Tuning a minibinder against a PEP-CTERM domain protein

The starting design is a 63-residue minibinder that lays its beta strands and one loop against a PEP-CTERM protein-sorting domain-containing protein from Alteromonadaceae. All structures and binding effects here come from computation, not from measurement.

Target: MKFNKIVKSLALTAGLVAGFSANAQTPEYLDFSIDETDYNGTVKTGDKFNGGYVEELIFDGQGGFTTGAMAYLTALFQNNGSMPVFGTELADSYSLYAVLTASGTTSTNATDFTATQAQFSLYIDVNLDTGVDSLIDGTTTNNGDDILIGSASAVTNAYGQYANGTGNFNFDFTDFVLTTEGEEYFVDPIPFYSLLTVNGDFDTLANLPSVTGDLSAGFVAAPVSVPEPSTVAVLALGLVGLGMSARRKNK

Starting binder: RFTRIPLDRSFDFRLFNVRMKRYKTDDGTYYVFELKDRKTGDEYYMIFNFSGDDVSVYFYKKE

A model of the two together, with the target as the first chain:
């Protein structure tokens, strides 16, 4: 049977994450359940949303930036983000979308930026008719029947970078909270998680202020930490000095 | 153009930027994953077709 072979292959692929470097480590996404019964579906369990976004990114010429984005979350994943959850009603019976606004500072060459303020809002669009009004202001059209289900504003690890035609970004929100309506959609766990992580890549910056890209949104137990240098690292630097005669090869 | 990839390859969606579109048709429900390898920038499609009790999977490299 074709499906059983492919499902086994996809499951085996989930174990390949161990090949990443420590700096490229994928977050460990926590499981949650969504109740799609109001949207002709069933309860589904996953750990990560994926979707596309449109963004307006404006640099102020004084070392600051402002940005606003709208993201359509069209896919749910499971098994720490490695495998799709099929049969959701996302982008079919309803739309799940997020509005993100942020501001902060940039490096002198505008290749790195840090957000010091951000707002994330998550909505259900029951009629699939919501569009962009103003990205930078975080406003939408046809939103009179949309349902706010969650929001966050206390941001950390909020950075981005762009170099050599590629870019990425990350936002960790420490204060994610569901509305009453959101508790009817996110039905497990109870109480729900508070640490939301949003990250992704830019498609291109050739059309500034217009930006598009892909994002992931999920929940984690703690931000990923990079270990600080230790006494072992200082000792290792000394050993590297002894080994510098062995680094003679150049290509 | 697209070159079909063998079905027995291992695959991890975490290694890719992923977009998904769903199409309900008379021939089944199609899930079309557009994939871009985060390291190489190589682009792929993975397509699942759910038709009755059957699932067919197609995997292509985009050229």
């Amino acid at each position: 049977m074709k499906f059983n072979k492919i499902v086994k292959s996809l499951a085996l692929t989930a174990g390949l994450v161990a090949g990443f470097s420590a700096n490229a480590q994928t977050p460990e996404y926590l499981d949650f359940s969504i109740d799609e019964t109001d949207y002709n579906g069933t309860v589904k369990t996953g750990d990560k949303f994926n979707g596309g976004y449109v963004e307006e990114l404006i640099f102020d010429g004084q070392g600051g930036f402002t940005t606003g984005a709208m993201a359509y979350l069209t896919a749910l994943f499971q098994n720490n983000g490695s495998m799709p959850v099929f049969g959701t009603e996302l982008a079919d019976s309803y739309s799940l979308y997020a509005v993100l606004t942020a501001s902060g500072t940039t490096s002198t060459n505008a290749t790195d930026f840090t957000a010091t303020q951000a707002q994330f809002s998550l909505y259900i669009d029951v009629n699939l008719d919501t569009g962009v009004d103003s990205l930078i202001d975080g406003t939408t059209t046809n939103n009179g029947d949309d349902i706010l289900i969650g929001s966050a504003s206390a941001v950390t690890n909020a950075y981005g970078q762009y170099a050599n035609g590629t870019g990425n970004f990350n936002f960790d929100f420490t204060d994610f909270v569901l509305t009453t309506e959101g508790e009817e959609y996110f039905v497990d766990p109870i109480p729900f998680y508070s640490l939301l992580t949003v990250n992704g890549d830019f498609d291109t910056l050739a059309n500034l202020p217009s930006v598009t890209g892909d994002l992931s949104a999920g929940f984690v137990a703690a931000p990923v930490s990079v270990p600080e240098p230790s006494t072992v690292a200082v000792l290792a630097l000394g050993l590297v000095g002894l080994g510098m005669s062995a680094r003679r090869k150049n290509k | 153009r697209f070159t079909r990839i063998p079905l027995d390859r291992s695959f991890d969606f975490r290694l890719f930027n992923v977009r998904m579109k769903r199409y309900k048709t008379d021939d089944g429900t199609y899930y079309v994953f557009e994939l871009k390898d985060r390291k190489t920038g190589d682009e792929y499609y993975m397509i699942f077709n759910f038709s009755g009790d059957d699932v067919s999977v197609y995997f292509y490299k985009k050229e």

The binder's second strand runs along the target, with N17 and R19 at the acidic cluster D201, D203 and D214, and R22 and K24 at the target's D92. Binder residues Y31, F33, F48 and F50 gather around the target's F86, while the loop residue F13 rests on the target's F77, S82 and P84. Each trial mutates the baseline, meaning the best design so far.

Trial 1 is R38->H + F50->M, which the model says likely diminishes binding. In the baseline, the loop residue R38 forms a salt bridge with the target's D201, and F50 lies against the target's F86. The variant cannot be placed reliably. Histidine is mostly neutral and methionine has no ring, so either could be responsible.

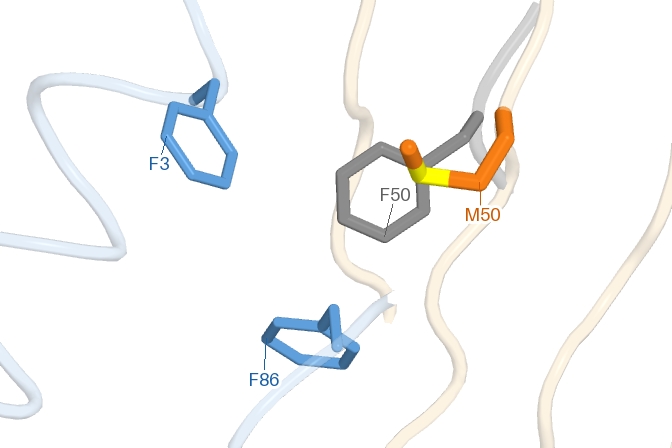
F50->M overlaid on the baseline pose near target F3 and F86, with the old side chain gray, the new one orange and target residues blue. Throughout, dashed lines are the polar contacts of just the one model drawn; the text follows the consensus of the predictions, so the two can differ.

In trial 2, the binder with R19->E + F48->H should bind less avidly than the baseline. R19 pairs with the target's D203 and D214, so glutamate there probably meets repulsion. Histidine also offers the target's F86 a more polar partner than F48 does. No dependable binding arrangement emerges.

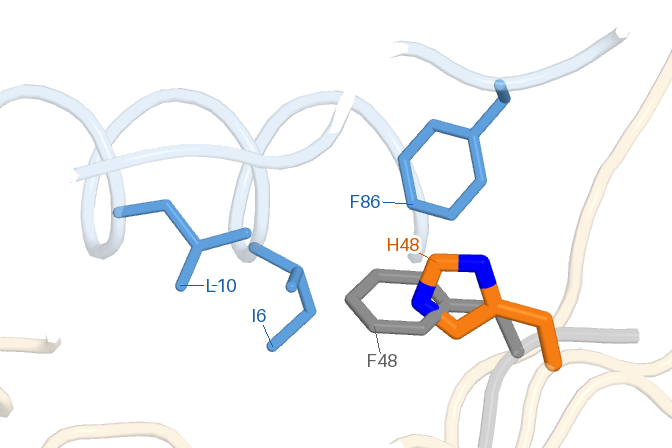
F48->H overlaid on the baseline pose near target I6, L10 and F86.

For trial 3, consider R22->K. Predicted affinity is raised, and this becomes the baseline. Lysine keeps arginine's salt bridge to target D92 and its hydrogen bond to the T88 backbone. The binder shifts, bringing its R19 against target G213 and its M20 against target T74. Perhaps the slimmer side chain lets the strand settle closer.

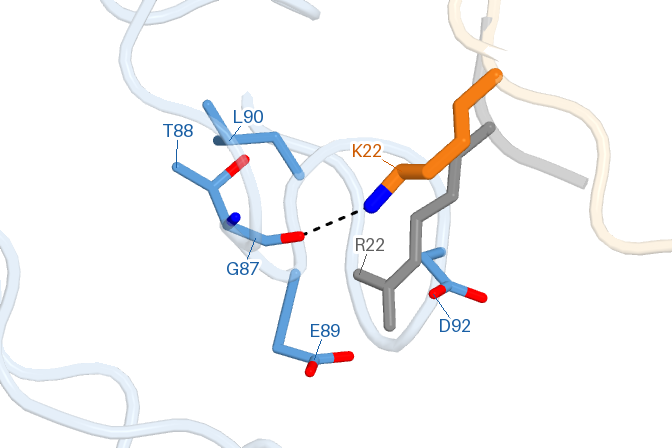
R22->K with target T88, L90 and D92.

Trial 4, K22->R + V55->L, likely weakens binding according to the model. Arginine bonds to the target backbone at T88 and L90, but the D92 salt bridge goes, as do the two contacts just gained. On the fifth strand, V55 touches the target's I6, whereas leucine finds no steady partner. This fits a preference for lysine at 22, though the leucine may contribute.

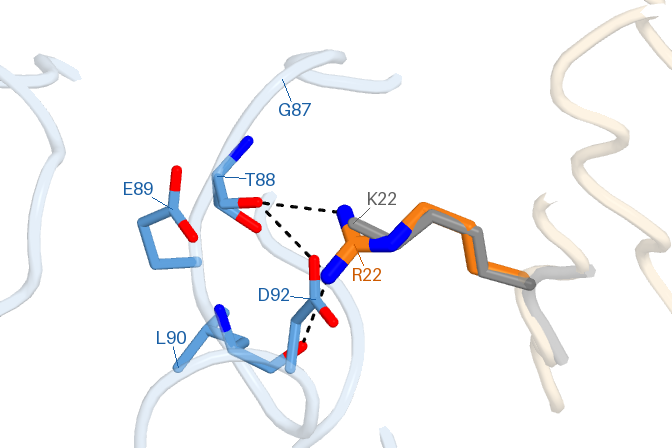
K22->R with target T88, L90 and D92, the baseline overlaid on the new pose.

In trial 5, the binder with R9->L + F50->L should hold the target less tightly than the baseline. Loop position 9 goes from grazing the target's T13 to making a backbone hydrogen bond with it, and L50 keeps phenylalanine's contacts with target F3 and F86. The binder moves, however, and its R19 leaves target G213. These small changes do not clearly explain the loss.

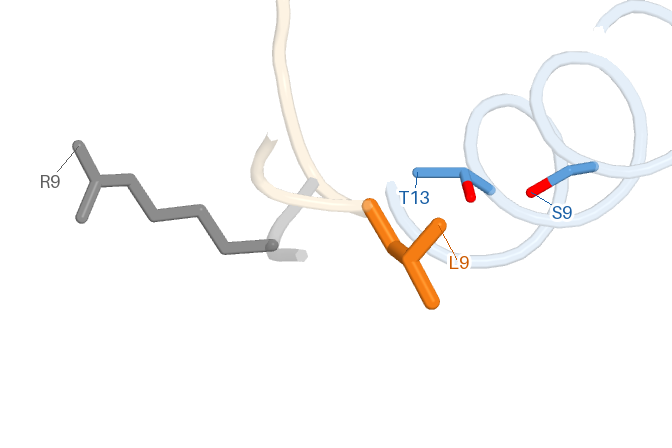
R9->L with target S9 and T13, the baseline overlaid on the new pose.

Trial 6 brings D12->E + R14->Y, and predicted affinity falls sharply. Both sit in the binder's loop, where D12 only brushes the target but R14 lies against target A18, T26, N80, G81 and S82. The model cannot position the variant with any certainty. A stiff ring may fit poorly where flexible arginine reaches, but the two mutations cannot be separated.

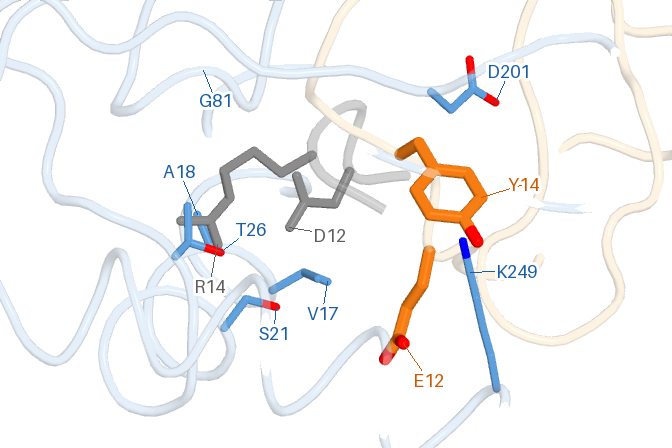
R14->Y and D12->E overlaid on the baseline pose near target V17, A18, T26 and G81.

For trial 7, the model says D12->Y + F13->I likely diminishes binding greatly, and it finds no convincing pose. F13 rests on target F77, S82 and P84 and shares a backbone hydrogen bond with S82. Branched isoleucine may fail to cover that patch, and tyrosine adds bulk right beside it.

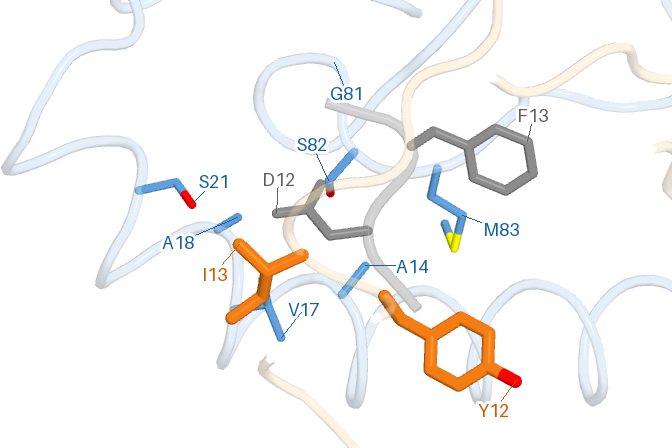
F13->I and D12->Y overlaid on the baseline pose near target V17, G81, S82 and M83.

In trial 8, the binder with K24->D should bind far less avidly than the baseline. K24 forms a salt bridge with the target's D92, and the variant has no reliable placement. Since this mutation comes alone, the inference is fairly direct: an attraction has become a repulsion between two aspartates.

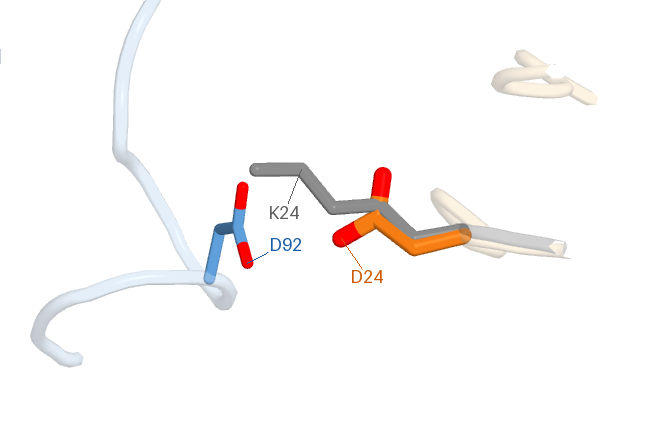
K24->D overlaid on the baseline pose beside target D92.

Now take K39->E, trial 9. Predicted affinity is lowered. Neither side chain touches the target steadily from this loop, so although the pose shifts, contacts offer no explanation. Extra negative charge may be unwelcome near an acidic surface.

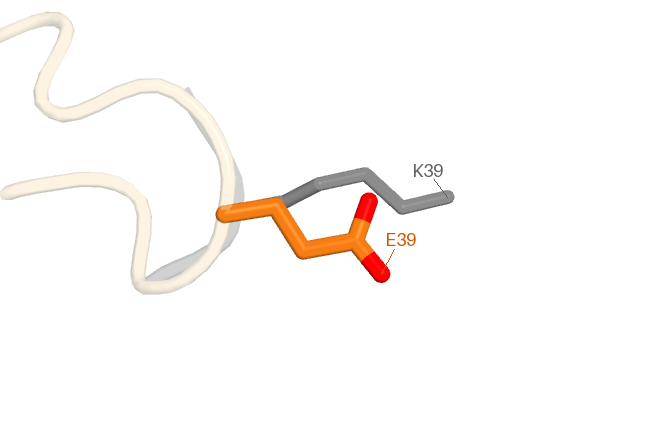
K39->E, the baseline overlaid on the new pose, with no target residue near enough to draw.

Trial 10, F33->I + F50->I, likely cuts binding severely, going by the model. F33 on the third strand covers target F77, P84 and F86, and F50 on the fourth meets target F3 and F86. The variant's position is uncertain. Isoleucine is hydrophobic too, but probably cannot reproduce the broad faces of these rings.

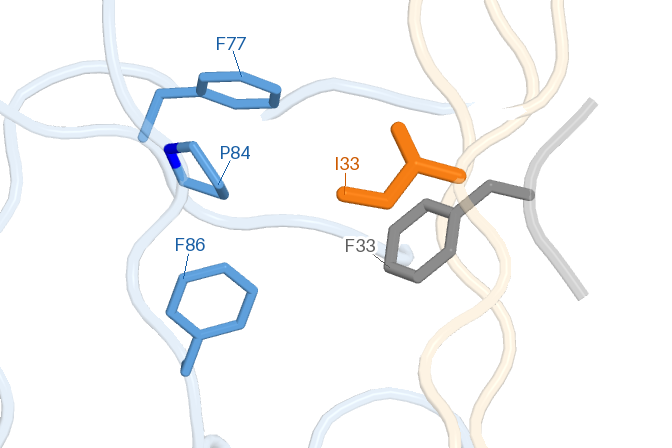
F33->I with target F77, P84 and F86.

In trial 11, the binder with D12->E + F33->V should bind much more weakly than the baseline, and again it cannot be docked with confidence. Valine plausibly leaves a gap where F33 meets the target's aromatic patch. D12 makes only glancing contact, but D12->E also features in trial 6, so it remains a suspect.

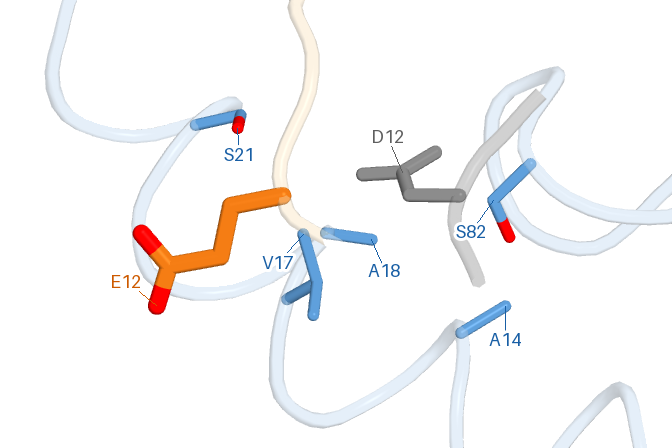
D12->E overlaid on the baseline pose near target A14, V17, A18 and S82.

Consider F11->N + K39->R for trial 12. Predicted affinity is much lower, and no trustworthy pose appears. F11 just skims target L10, T13 and A14, and K39 has no steady partner, so the interface says little about why. F11 might help support the binder's own loop.

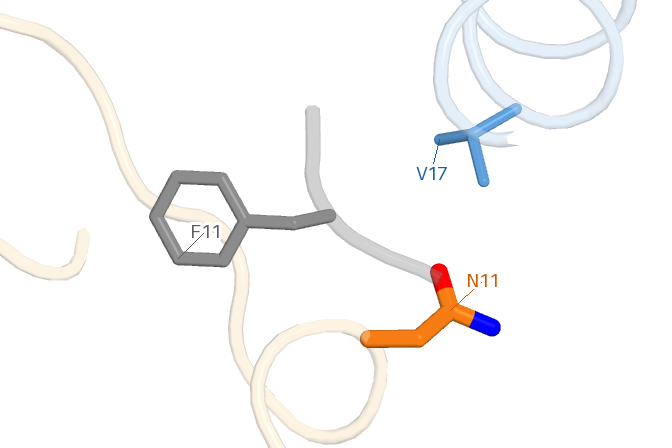
F11->N overlaid on the baseline pose near target V17.

Trial 13 is K22->L + D54->P, which the model says likely does major harm to binding. Leucine cannot supply lysine's bonds to target D92 and T88. Proline removes D54's salt bridge to the target's K2 and may distort the fifth strand. The variant's placement is unresolved, and either mutation could account for that.

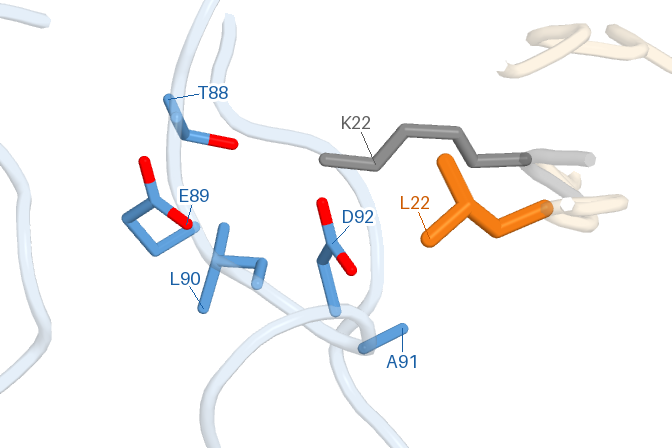
K22->L with target T88, L90 and D92.

In trial 14, the binder with V18->S + E43->R should bind more avidly, and it becomes the baseline. On the second strand, serine gives up valine's contact with target F77 but keeps the backbone hydrogen bond to target N50 and adds another bond to that residue. On the fourth, E43 has no steady partner, whereas arginine forms a salt bridge with target D203. The pose shifts and the binder's F33 leaves target F86. Both new polar links plausibly help, but neither is tested alone.

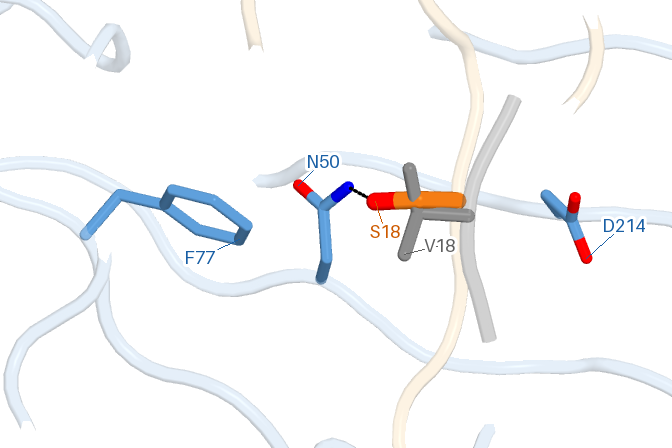
V18->S with target N50, F77 and D214.

For trial 15, take E34->K + F48->Y. Predicted affinity rises, and both are carried forward. The pose shifts, yet position 34 still only grazes target D214, and tyrosine lies on target F86 as phenylalanine did. Trading an acid for a base near D214 may help, but the contacts do not show which mutation matters.

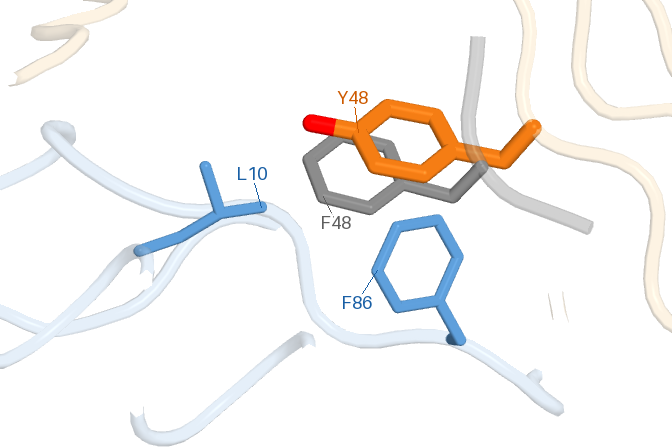
F48->Y with target L10 and F86.

Trial 16, S10->V + D54->M, likely diminishes binding greatly in the model's view. Loop position 10 goes from brushing target V17 to resting on target S21, while position 54 has no steady contact before or after. The binder shifts and its S18 loses the backbone hydrogen bond to target N50, which may cost more than valine gains.

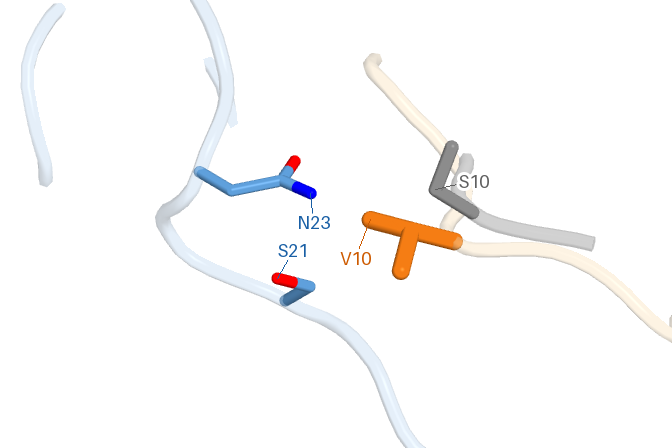
S10->V with target S21 and N23, the baseline overlaid on the new pose.

In trial 17, the binder with L15->K + F50->Q should bind less avidly than the baseline. Loop position 15 stays clear of the target, and polar glutamine drops F50's contact with target F86. As the binder moves, its F13 loses the backbone bond to target S82 and its R14 leaves target N80. A looser hold on both patches probably explains the result.

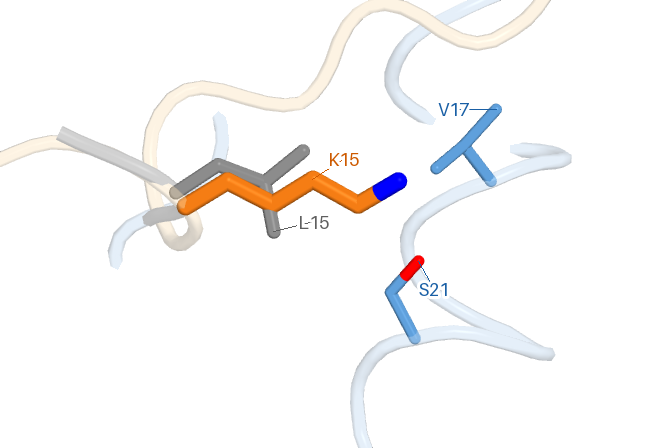
L15->K with target V17 and S21.

Consider D12->N + N17->K in trial 18. Predicted affinity drops steeply. N17 fits against target D201 and D214, but lysine touches target G200 instead and forms no salt bridge. N12 settles onto target S82, while the binder's R14 leaves S82 for target Y29 and hydrogen bonds with N80. Positive charge near the acids evidently guarantees nothing, although the loop rearrangement could also be at fault.

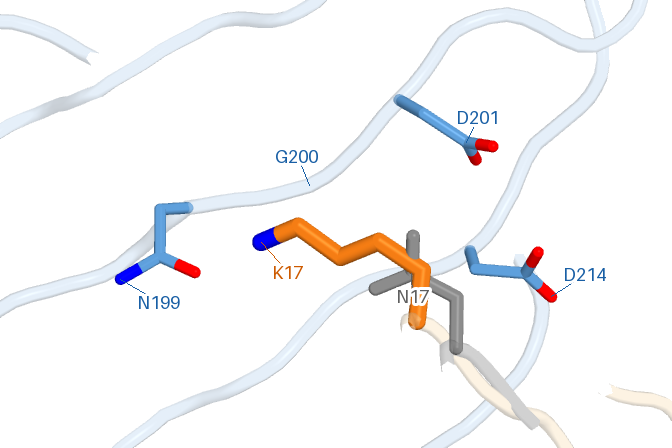
N17->K with target G200, D201 and D214.

The best design overall is the one from trial 15, carrying V18->S + R22->K + E34->K + E43->R + F48->Y. It is predicted to bind far better than the start, with a confidently modelled interface.

Final binder: RFTRIPLDRSFDFRLFNSRMKKYKTDDGTYYVFKLKDRKTGDRYYMIYNFSGDDVSVYFYKKE

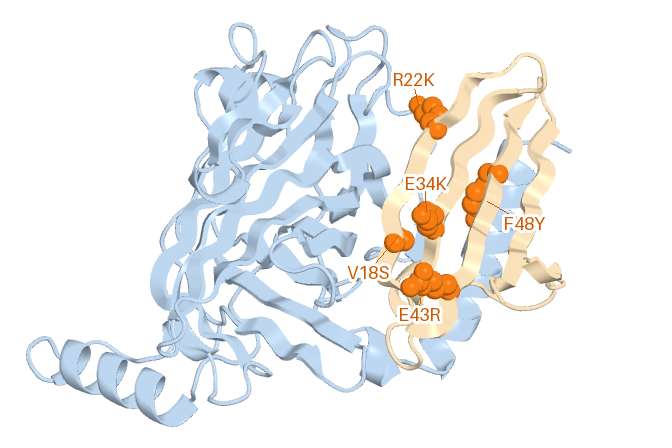
The whole final complex, with the target pale blue, the binder pale orange and side chains that differ from the start as orange spheres.

The predictions favor a binder that meets this target's acids with well-placed bases: K22 and K24 at target D92, R19 at target D203 and D214, and K36 at target D201. R43 comes along too, though its salt bridge is not seen in the final interface. Along the second strand, they favor small polar residues at 17 and 18, with S18 bonded to target N50, and M20 with its backbone bond to target T74.

The target's F77, P84 and F86 appear to want rings, supplied by the binder's F13, Y31, F33, Y48 and F50, with R14 lying along target N80 to S82. The predictions argue against acids at binder positions 19, 24 and 39, swapping those rings for aliphatic or strongly polar side chains, and disturbing the loop around D12. Most of that evidence comes from paired mutations, so it is firmest for lysine at 22 and for keeping acids out of 24 and 39.